# Tuning a nanobody against a Salinibacterium DUF2470 domain-containing protein

The target is a DUF2470 domain-containing protein from Salinibacterium, or possibly one domain of it.

Target sequence: MSTFSDDVVTAITNYMNTSQPGITLQIVRALGGVADAESATMTSFDEKRAVFTATVAGQESRVEVPWSHELHSRDEVRADLFLLYERATAAQGN

Starting nanobody, numbered sequentially rather than by an antibody scheme: QVQLVESGGGLVQTGDSLRLSCAASGRTFSFLGIGWFRQAPGKERELVAAIDNLIDITYYADFAKGRFTISRDNAKNMLYLRMSSLKPEDTAVYYCAAITKFSPSIALEYYNYWGQGTQVTVSS

Backbone model:
Amino acid sequence: MSTFSDDVVTAITNYMNTSQPGITLQIVRALGGVADAESATMTSFDEKRAVFTATVAGQESRVEVPWSHELHSRDEVRADLFLLYERATAAQGN
Amino acid sequence: QVQLVESGGGLVQTGDSLRLSCAASGRTFSFLGIGWFRQAPGKERELVAAIDNLIDITYYADFAKGRFTISRDNAKNMLYLRMSSLKPEDTAVYYCAAITKFSPSIALEYYNYWGQGTQVTVSS
Repeated sequence: MSTFSDDVVTAITNYMNTSQPGITLQIVRALGGVADAESATMTSFDEKRAVFTATVAGQESRVEVPWSHELHSRDEVRADLFLLYERATAAQGN
Repeated sequence: QVQLVESGGGLVQTGDSLRLSCAASGRTFSFLGIGWFRQAPGKERELVAAIDNLIDITYYADFAKGRFTISRDNAKNMLYLRMSSLKPEDTAVYYCAAITKFSPSIALEYYNYWGQGTQVTVSS
């Protein structure tokens, strides 16, 4: 039994993909190791990591970015997504 | 730029119902959080109800539970607050507010767009 239901995973990934595509791309570029990604989508997550698809010149690749710790609630996912955004922003501003 | 305009306030009697509306305009109605706050004279602004669009949770203040309902109509870019069983202590200016930046929560400090407010006065 997964920690997060399919409905929760769908709601959060849909929000990130429709409302925060720029933040999603920043995370993949800075933390996911695909600095030249042209687009990215958040495809899923579990208690240990967030999963993305990055696109470079029409080629898709799977990217995983670990959470800061094992997550157990929606509130923790929100907090850790913000942490990933902060880390991505700091890496790009340096 | 986002602009929020509240309407629907007024003078009502104890026990009445009232529906507040908030029209959102600007680039997009896609907010991280959107909600209603109120401020009575001499008091701090306080949450009434809010929607967290990232994690799909709706929050109500204790005084609002069972009496107030927040809802939204995305096609019309409208946010609503239906208030029932109104009491004199509900007298306040009611504000629509939104969070447009990615934030760690939808706590009051993160709301960066505010309407001008609409007065609700509940007589005994």

Every structure and effect on binding here is a computed prediction, presumably a fair guess but never measured.

## 1. L32V

The binder's Leu32, in CDR1, rests against target Tyr15 and Arg78. Is L32V expected to weaken the interaction?

Prediction: No, the interaction is essentially unaffected. Valine only grazes target Tyr15, Gln20 and Arg78, while binder Leu54 trades target Met16 for Ile12. Leucine's extra reach seems dispensable. The starting design remains the incumbent, the best so far and the basis of the next variant.

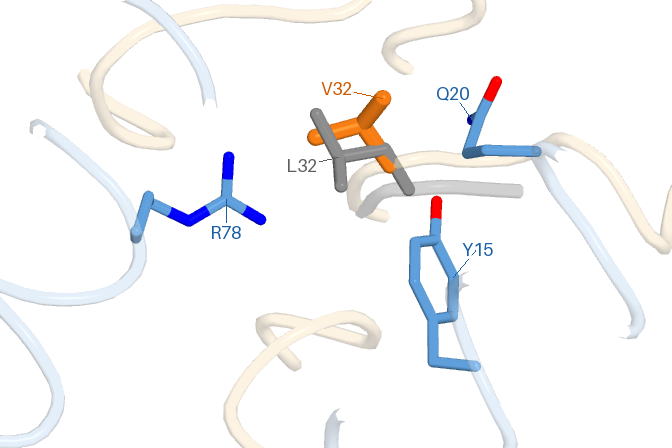
L32V, with the old side chain in gray, the new one in orange, and target Tyr15, Gln20 and Arg78 in blue. In every panel, a dashed line is a polar contact in that particular model; the description keeps to bonds found in a majority of the models.

## 2. L54K

In CDR2, binder Leu54 nestles among target Tyr15, Met16, Arg78 and Leu81. Would L54K be predicted to mature affinity?

Prediction: No, it erodes affinity severely. No reliable binding pose emerges, probably because lysine brings a charge into a largely hydrophobic patch.

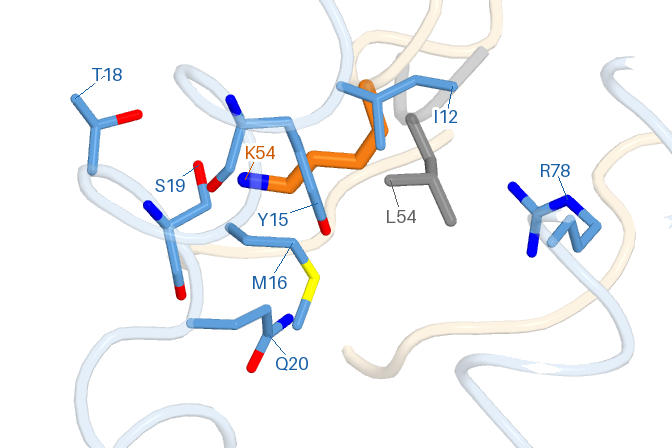
L54K overlaid on the incumbent's pose, with target residues including Tyr15, Met16 and Arg78.

## 3. L54M

L54M gives the binder a flexible, sulfur-containing side chain where leucine meets target Tyr15, Met16, Arg78 and Leu81. Does it improve modelled binding?

Prediction: No; binding is neither better nor worse, and leucine stays. Methionine keeps all four partners, suggesting that a similarly sized nonpolar chain can do the same job. Target Tyr15 gains contact with binder Phe102 and loses it with binder Asn53.

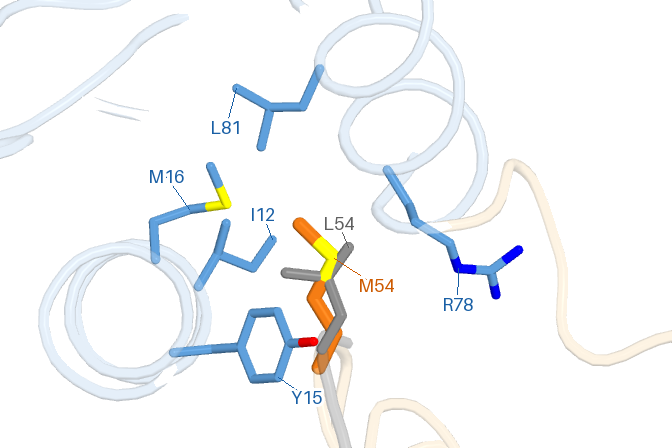
L54M among target Ile12, Tyr15, Met16, Arg78 and Leu81.

## 4. F102I

Binder Phe102, in CDR3, touches target Met16, Gln20, Ile23, Leu81, Phe82 and Tyr85. Would you keep the F102I variant or drop it?

Prediction: Drop it; binding suffers. The binder's placement becomes uncertain. Isoleucine is still hydrophobic, but it probably cannot cover the surface that a broad aromatic ring does.

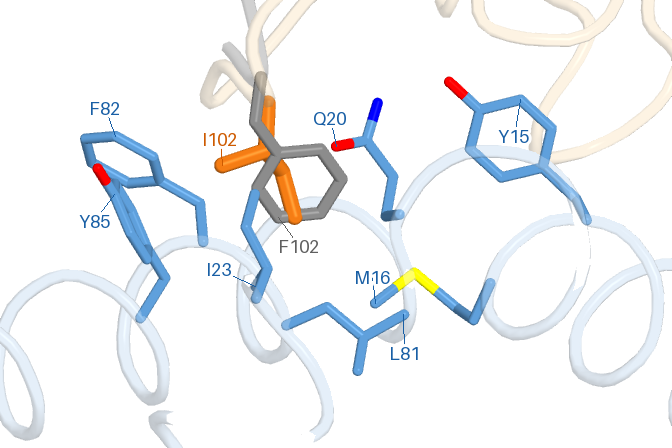
F102I with target residues including Ile23, Leu81, Phe82 and Tyr85.

## 5. S105V

The binder's Ser105, also in CDR3, just brushes target Arg78. Is S105V expected to weaken the interaction?

Prediction: Yes, it weakens it greatly, leaving no dependable pose. So faint a contact does not explain the loss, though valine's branching near the backbone may disturb the loop.

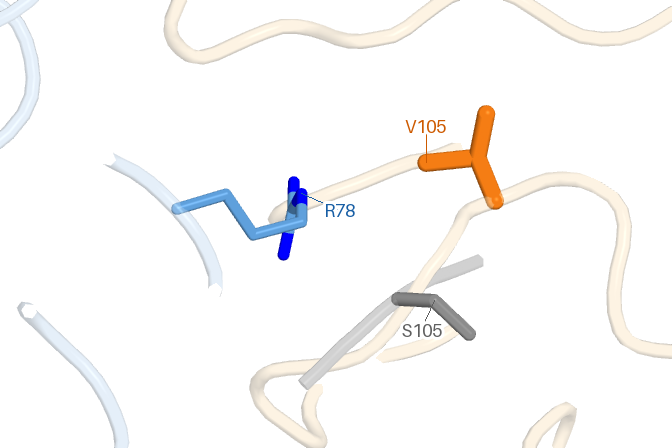
S105V overlaid on the incumbent's pose, beside target Arg78.

## 6. L54Y

L54Y puts an aromatic ring where binder Leu54 contacts target Tyr15, Met16, Arg78 and Leu81. Would it count as affinity-maturing in the model?

Prediction: No, it erodes affinity. The complex has no well-defined arrangement. Tyrosine's rigid ring and polar hydroxyl may fit poorly in a space that accepts leucine and methionine.

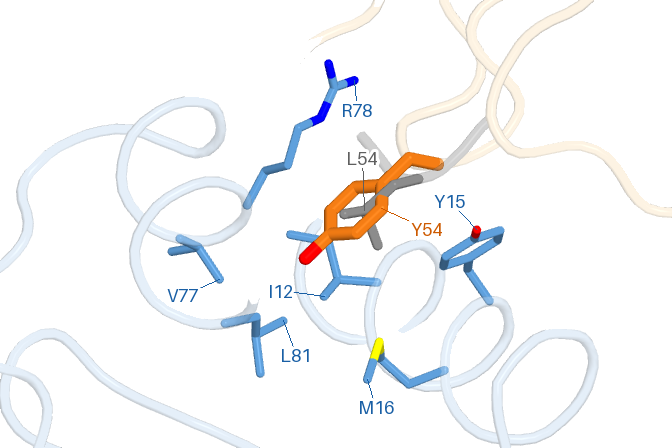
L54Y with target residues including Tyr15, Met16, Val77 and Leu81.

## 7. L54E

Binder Leu54 touches the target's positively charged Arg78 as well as Tyr15, Met16 and Leu81. Does the acidic L54E variant improve predicted binding?

Prediction: No, it is a large regression, with no trustworthy pose. Glutamate could in principle pair with arginine, but the cost of burying its charge among hydrophobic neighbours probably dominates.

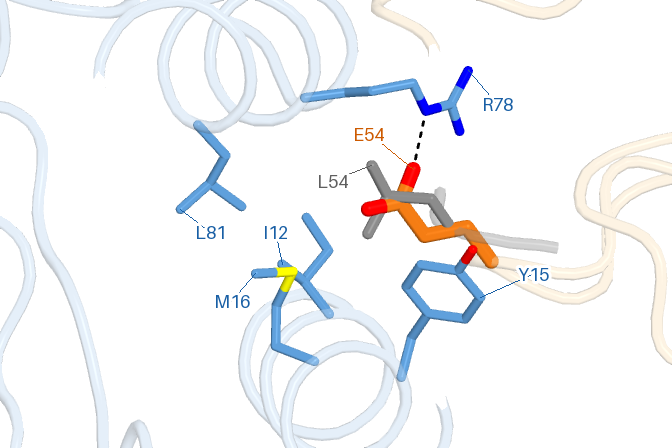
L54E among target Ile12, Tyr15, Met16, Arg78 and Leu81.

## 8. S105W

S105W replaces the binder's small serine, in light contact with target Arg78, with tryptophan. Would you keep this variant or drop it?

Prediction: Drop it; binding suffers. Tryptophan still only skims Arg78. Binder Pro104 gains a backbone hydrogen bond with that arginine, binder Phe102 reaches target Tyr15, and binder Leu54 exchanges target Met16 for Ile12. These contacts do not account for the loss, which may reflect crowding in the loop.

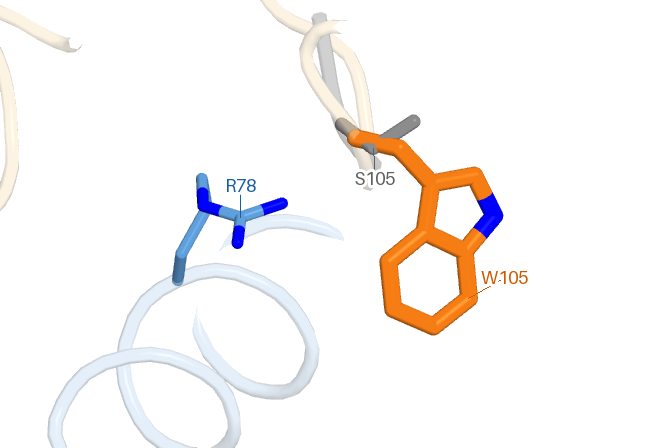
S105W beside target Arg78.

## 9. S30K

In CDR1, binder Ser30 makes glancing contact with target Ser19. Does S30K weaken the modelled interaction?

Prediction: No, it is essentially unaffected, and the incumbent keeps serine. Lysine lightly touches target Tyr15 instead. Its charge can probably stay in solvent, costing little and adding little.

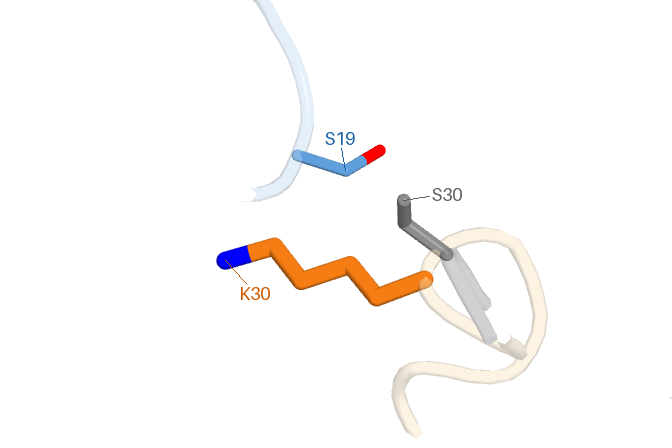
S30K beside target Ser19.

## 10. I106W

Binder Ile106, in CDR3, scarcely reaches target Arg78. Would I106W be predicted to mature affinity?

Prediction: No, it erodes affinity. Tryptophan makes only marginal contact with target Asp75 and Arg78, so it apparently adds bulk beside charged residues without finding a surface to settle on.

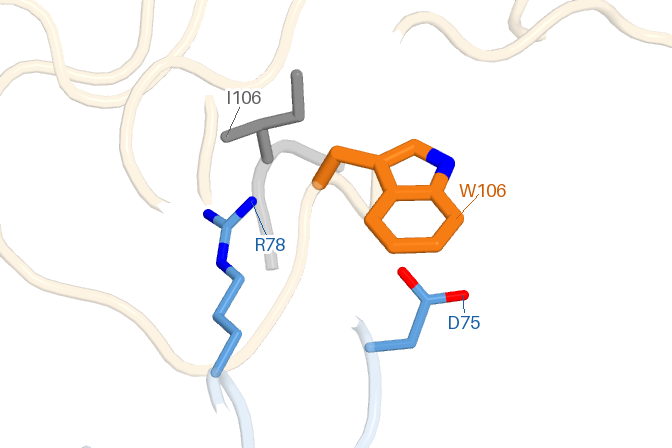
I106W near target Asp75 and Arg78.

## 11. D52W

The binder's Asp52, in CDR2, forms a salt bridge with target Arg78. Does the D52W variant represent an improvement in computed binding?

Prediction: No, a severe regression. The binder can no longer be placed with confidence. Tryptophan cannot form the salt bridge, and both the missing charge and the added bulk may contribute.

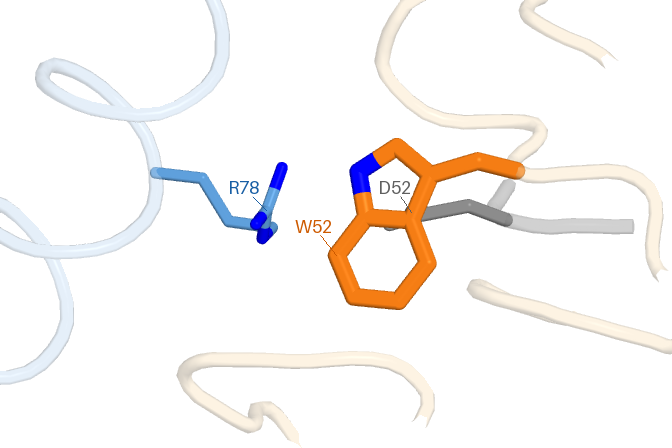
D52W beside target Arg78.

## 12. L54D

L54D places a short acidic side chain where binder Leu54 lies against target Tyr15, Met16, Arg78 and Leu81. Would you keep it or drop it?

Prediction: Drop it; binding suffers, and the pose is unresolved. Aspartate branches much as leucine does, which suggests that shape is not enough here without nonpolar character.

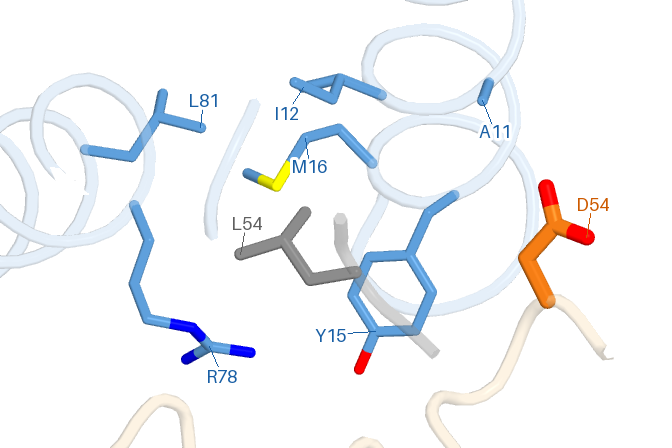
L54D overlaid on the incumbent's pose, with target residues including Tyr15, Met16, Arg78 and Leu81.

## 13. S105Q

Binder Ser105 sits at the fringe of target Arg78, and S105Q makes it longer while keeping it polar. Is that expected to weaken the interaction?

Prediction: Yes, it weakens it. Glutamine's contact with Arg78 is just as faint. Binder Leu54 swaps target Met16 for Ile12, and target Tyr15 touches binder Phe102 in place of Asn53. Polarity alone does not seem to be what makes serine suitable.

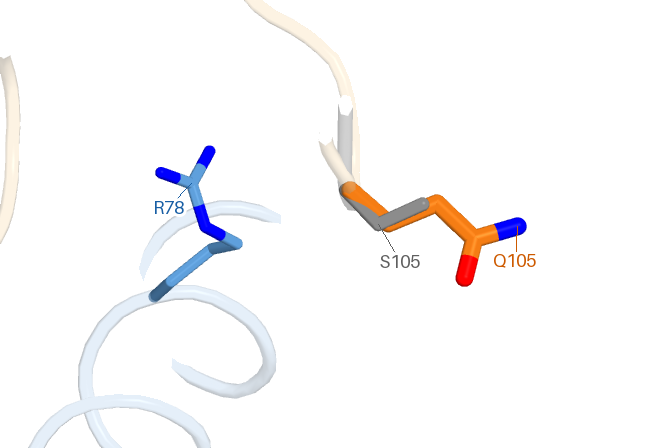
S105Q beside target Arg78.

## 14. S105F

S105F sets a phenyl ring where binder Ser105 grazes target Arg78. Would it be an affinity-maturing substitution in the model?

Prediction: No, affinity falls sharply, and no convincing pose appears. Valine, tryptophan, glutamine and phenylalanine are all larger than serine, so the loop may need a small residue here. The penalty does not track size, however, since tryptophan costs less than valine.

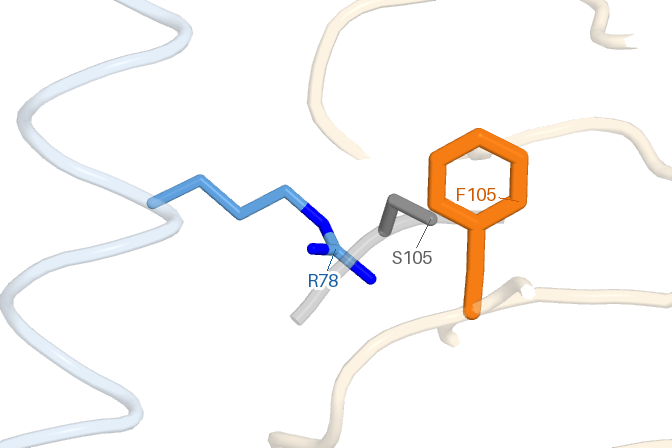
S105F beside target Arg78.

## 15. N53I

Binder Asn53, in CDR2, leans on target Tyr15. Does the N53I variant improve predicted binding?

Prediction: Yes, it is an improvement and becomes the incumbent. Isoleucine itself holds no consistent contact with the target, but binder Leu32 gains a backbone hydrogen bond with target Arg78. The benefit may be indirect, arising from how the neighbouring loops sit.

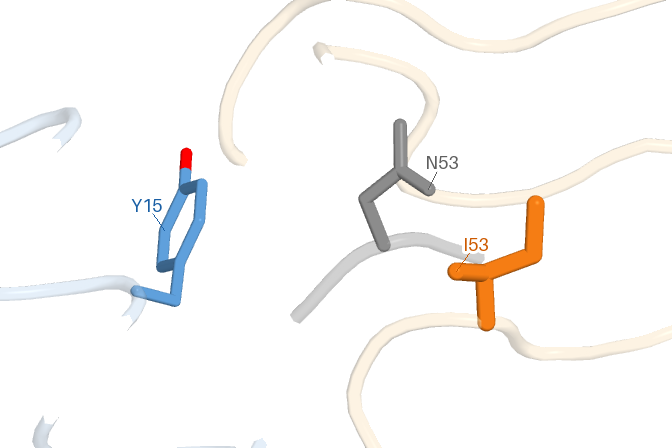
N53I beside target Tyr15.

## 16. P104V

In the incumbent, now carrying N53I, Pro104 of CDR3 lies against target Phe82. Would you keep the P104V variant or drop it?

Prediction: Either way; binding doesn't shift appreciably, so proline stays. Valine preserves the Phe82 contact, suggesting that either compact nonpolar residue serves. Binder Phe102 picks up target Gln20, while binder Leu32 loses its backbone hydrogen bond with target Arg78.

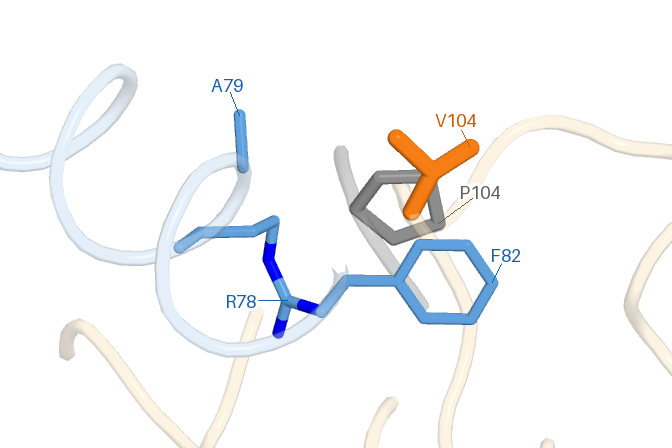
P104V near target Arg78, Ala79 and Phe82.

## 17. I34M

Binder Ile34, in CDR1, has no stable contact with the target. Does I34M weaken the modelled interaction?

Prediction: No, the interaction tightens greatly, and this variant becomes the incumbent. Methionine makes no lasting target contact either, and binder Phe102 loses target Met16, so the contacts leave the gain unexplained. This position usually faces a nanobody's core, where methionine might change how the loops are supported.

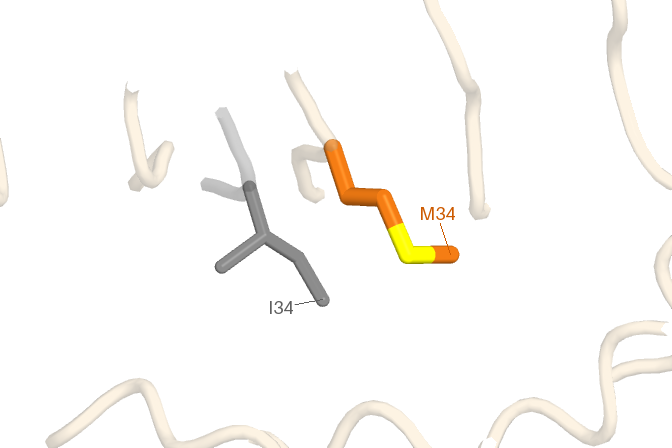
I34M, with no target residue close enough to be drawn.

## 18. L54Q

In the N53I+I34M incumbent, Leu54 rests on target Tyr15 and Arg78. Would L54Q, polar but uncharged, be predicted to mature affinity?

Prediction: No, it erodes affinity severely. Glutamine retains only Tyr15. Binder Phe102 gains target Met16 and Gln20, but CDR1 loses the backbone hydrogen bonds linking Ser30 to target Tyr15 and Gln20, and Phe31 to target Tyr15. Even without a charge, a polar group here seems to unsettle the nearby interface.

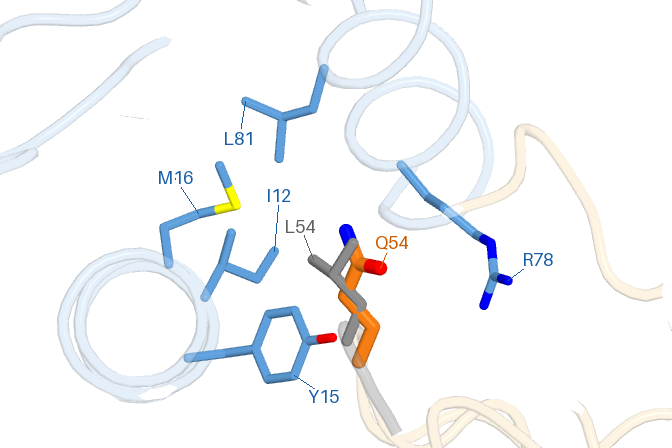
L54Q among target Ile12, Tyr15, Met16, Arg78 and Leu81.

## What this target wants from a binder

The best design is N53I+I34M, with a confidently modelled interface and far better predicted binding than the start.

Final sequence: QVQLVESGGGLVQTGDSLRLSCAASGRTFSFLGMGWFRQAPGKERELVAAIDILIDITYYADFAKGRFTISRDNAKNMLYLRMSSLKPEDTAVYYCAAITKFSPSIALEYYNYWGQGTQVTVSS

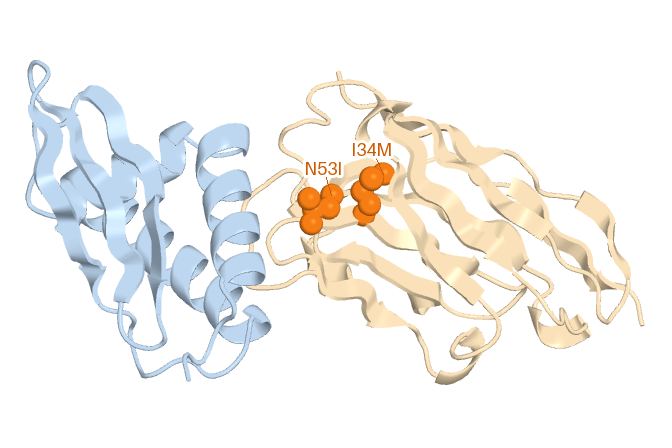
The whole final complex, with the target in pale blue, the binder in pale orange, and the N53I and I34M side chains as orange spheres.

The predictions favor a binder that surrounds Arg78 on the target's helical face and covers the hydrophobic surface beside it. An acidic residue at binder position 52 supplies the salt bridge to Arg78, and binder Leu32 and Ser103 add hydrogen bonds to it. Position 54 does best with a medium-sized nonpolar chain, leucine or methionine, against target Tyr15 and Arg78. At 102, phenylalanine's ring is preferred to isoleucine for covering target Ile23, Leu81, Phe82 and Tyr85, while proline or valine at 104 suits target Phe82.

Around this centre, binder residues 29 to 31 form backbone hydrogen bonds with target Tyr15, Ser19 and Gln20. Binder Ile55, Asp56, Ile57 and Tyr59 engage the patch around target Arg74 and Asp75, though their side-chain preferences are untested. The predictions also favor Met34 and Ile53 in the binder. Both probably help indirectly, although Ile53 does contact target Tyr15 in the final complex.

They disfavor charged, polar or aromatic residues at binder position 54, tryptophan at 52 or 106, and every larger replacement tried for Ser105.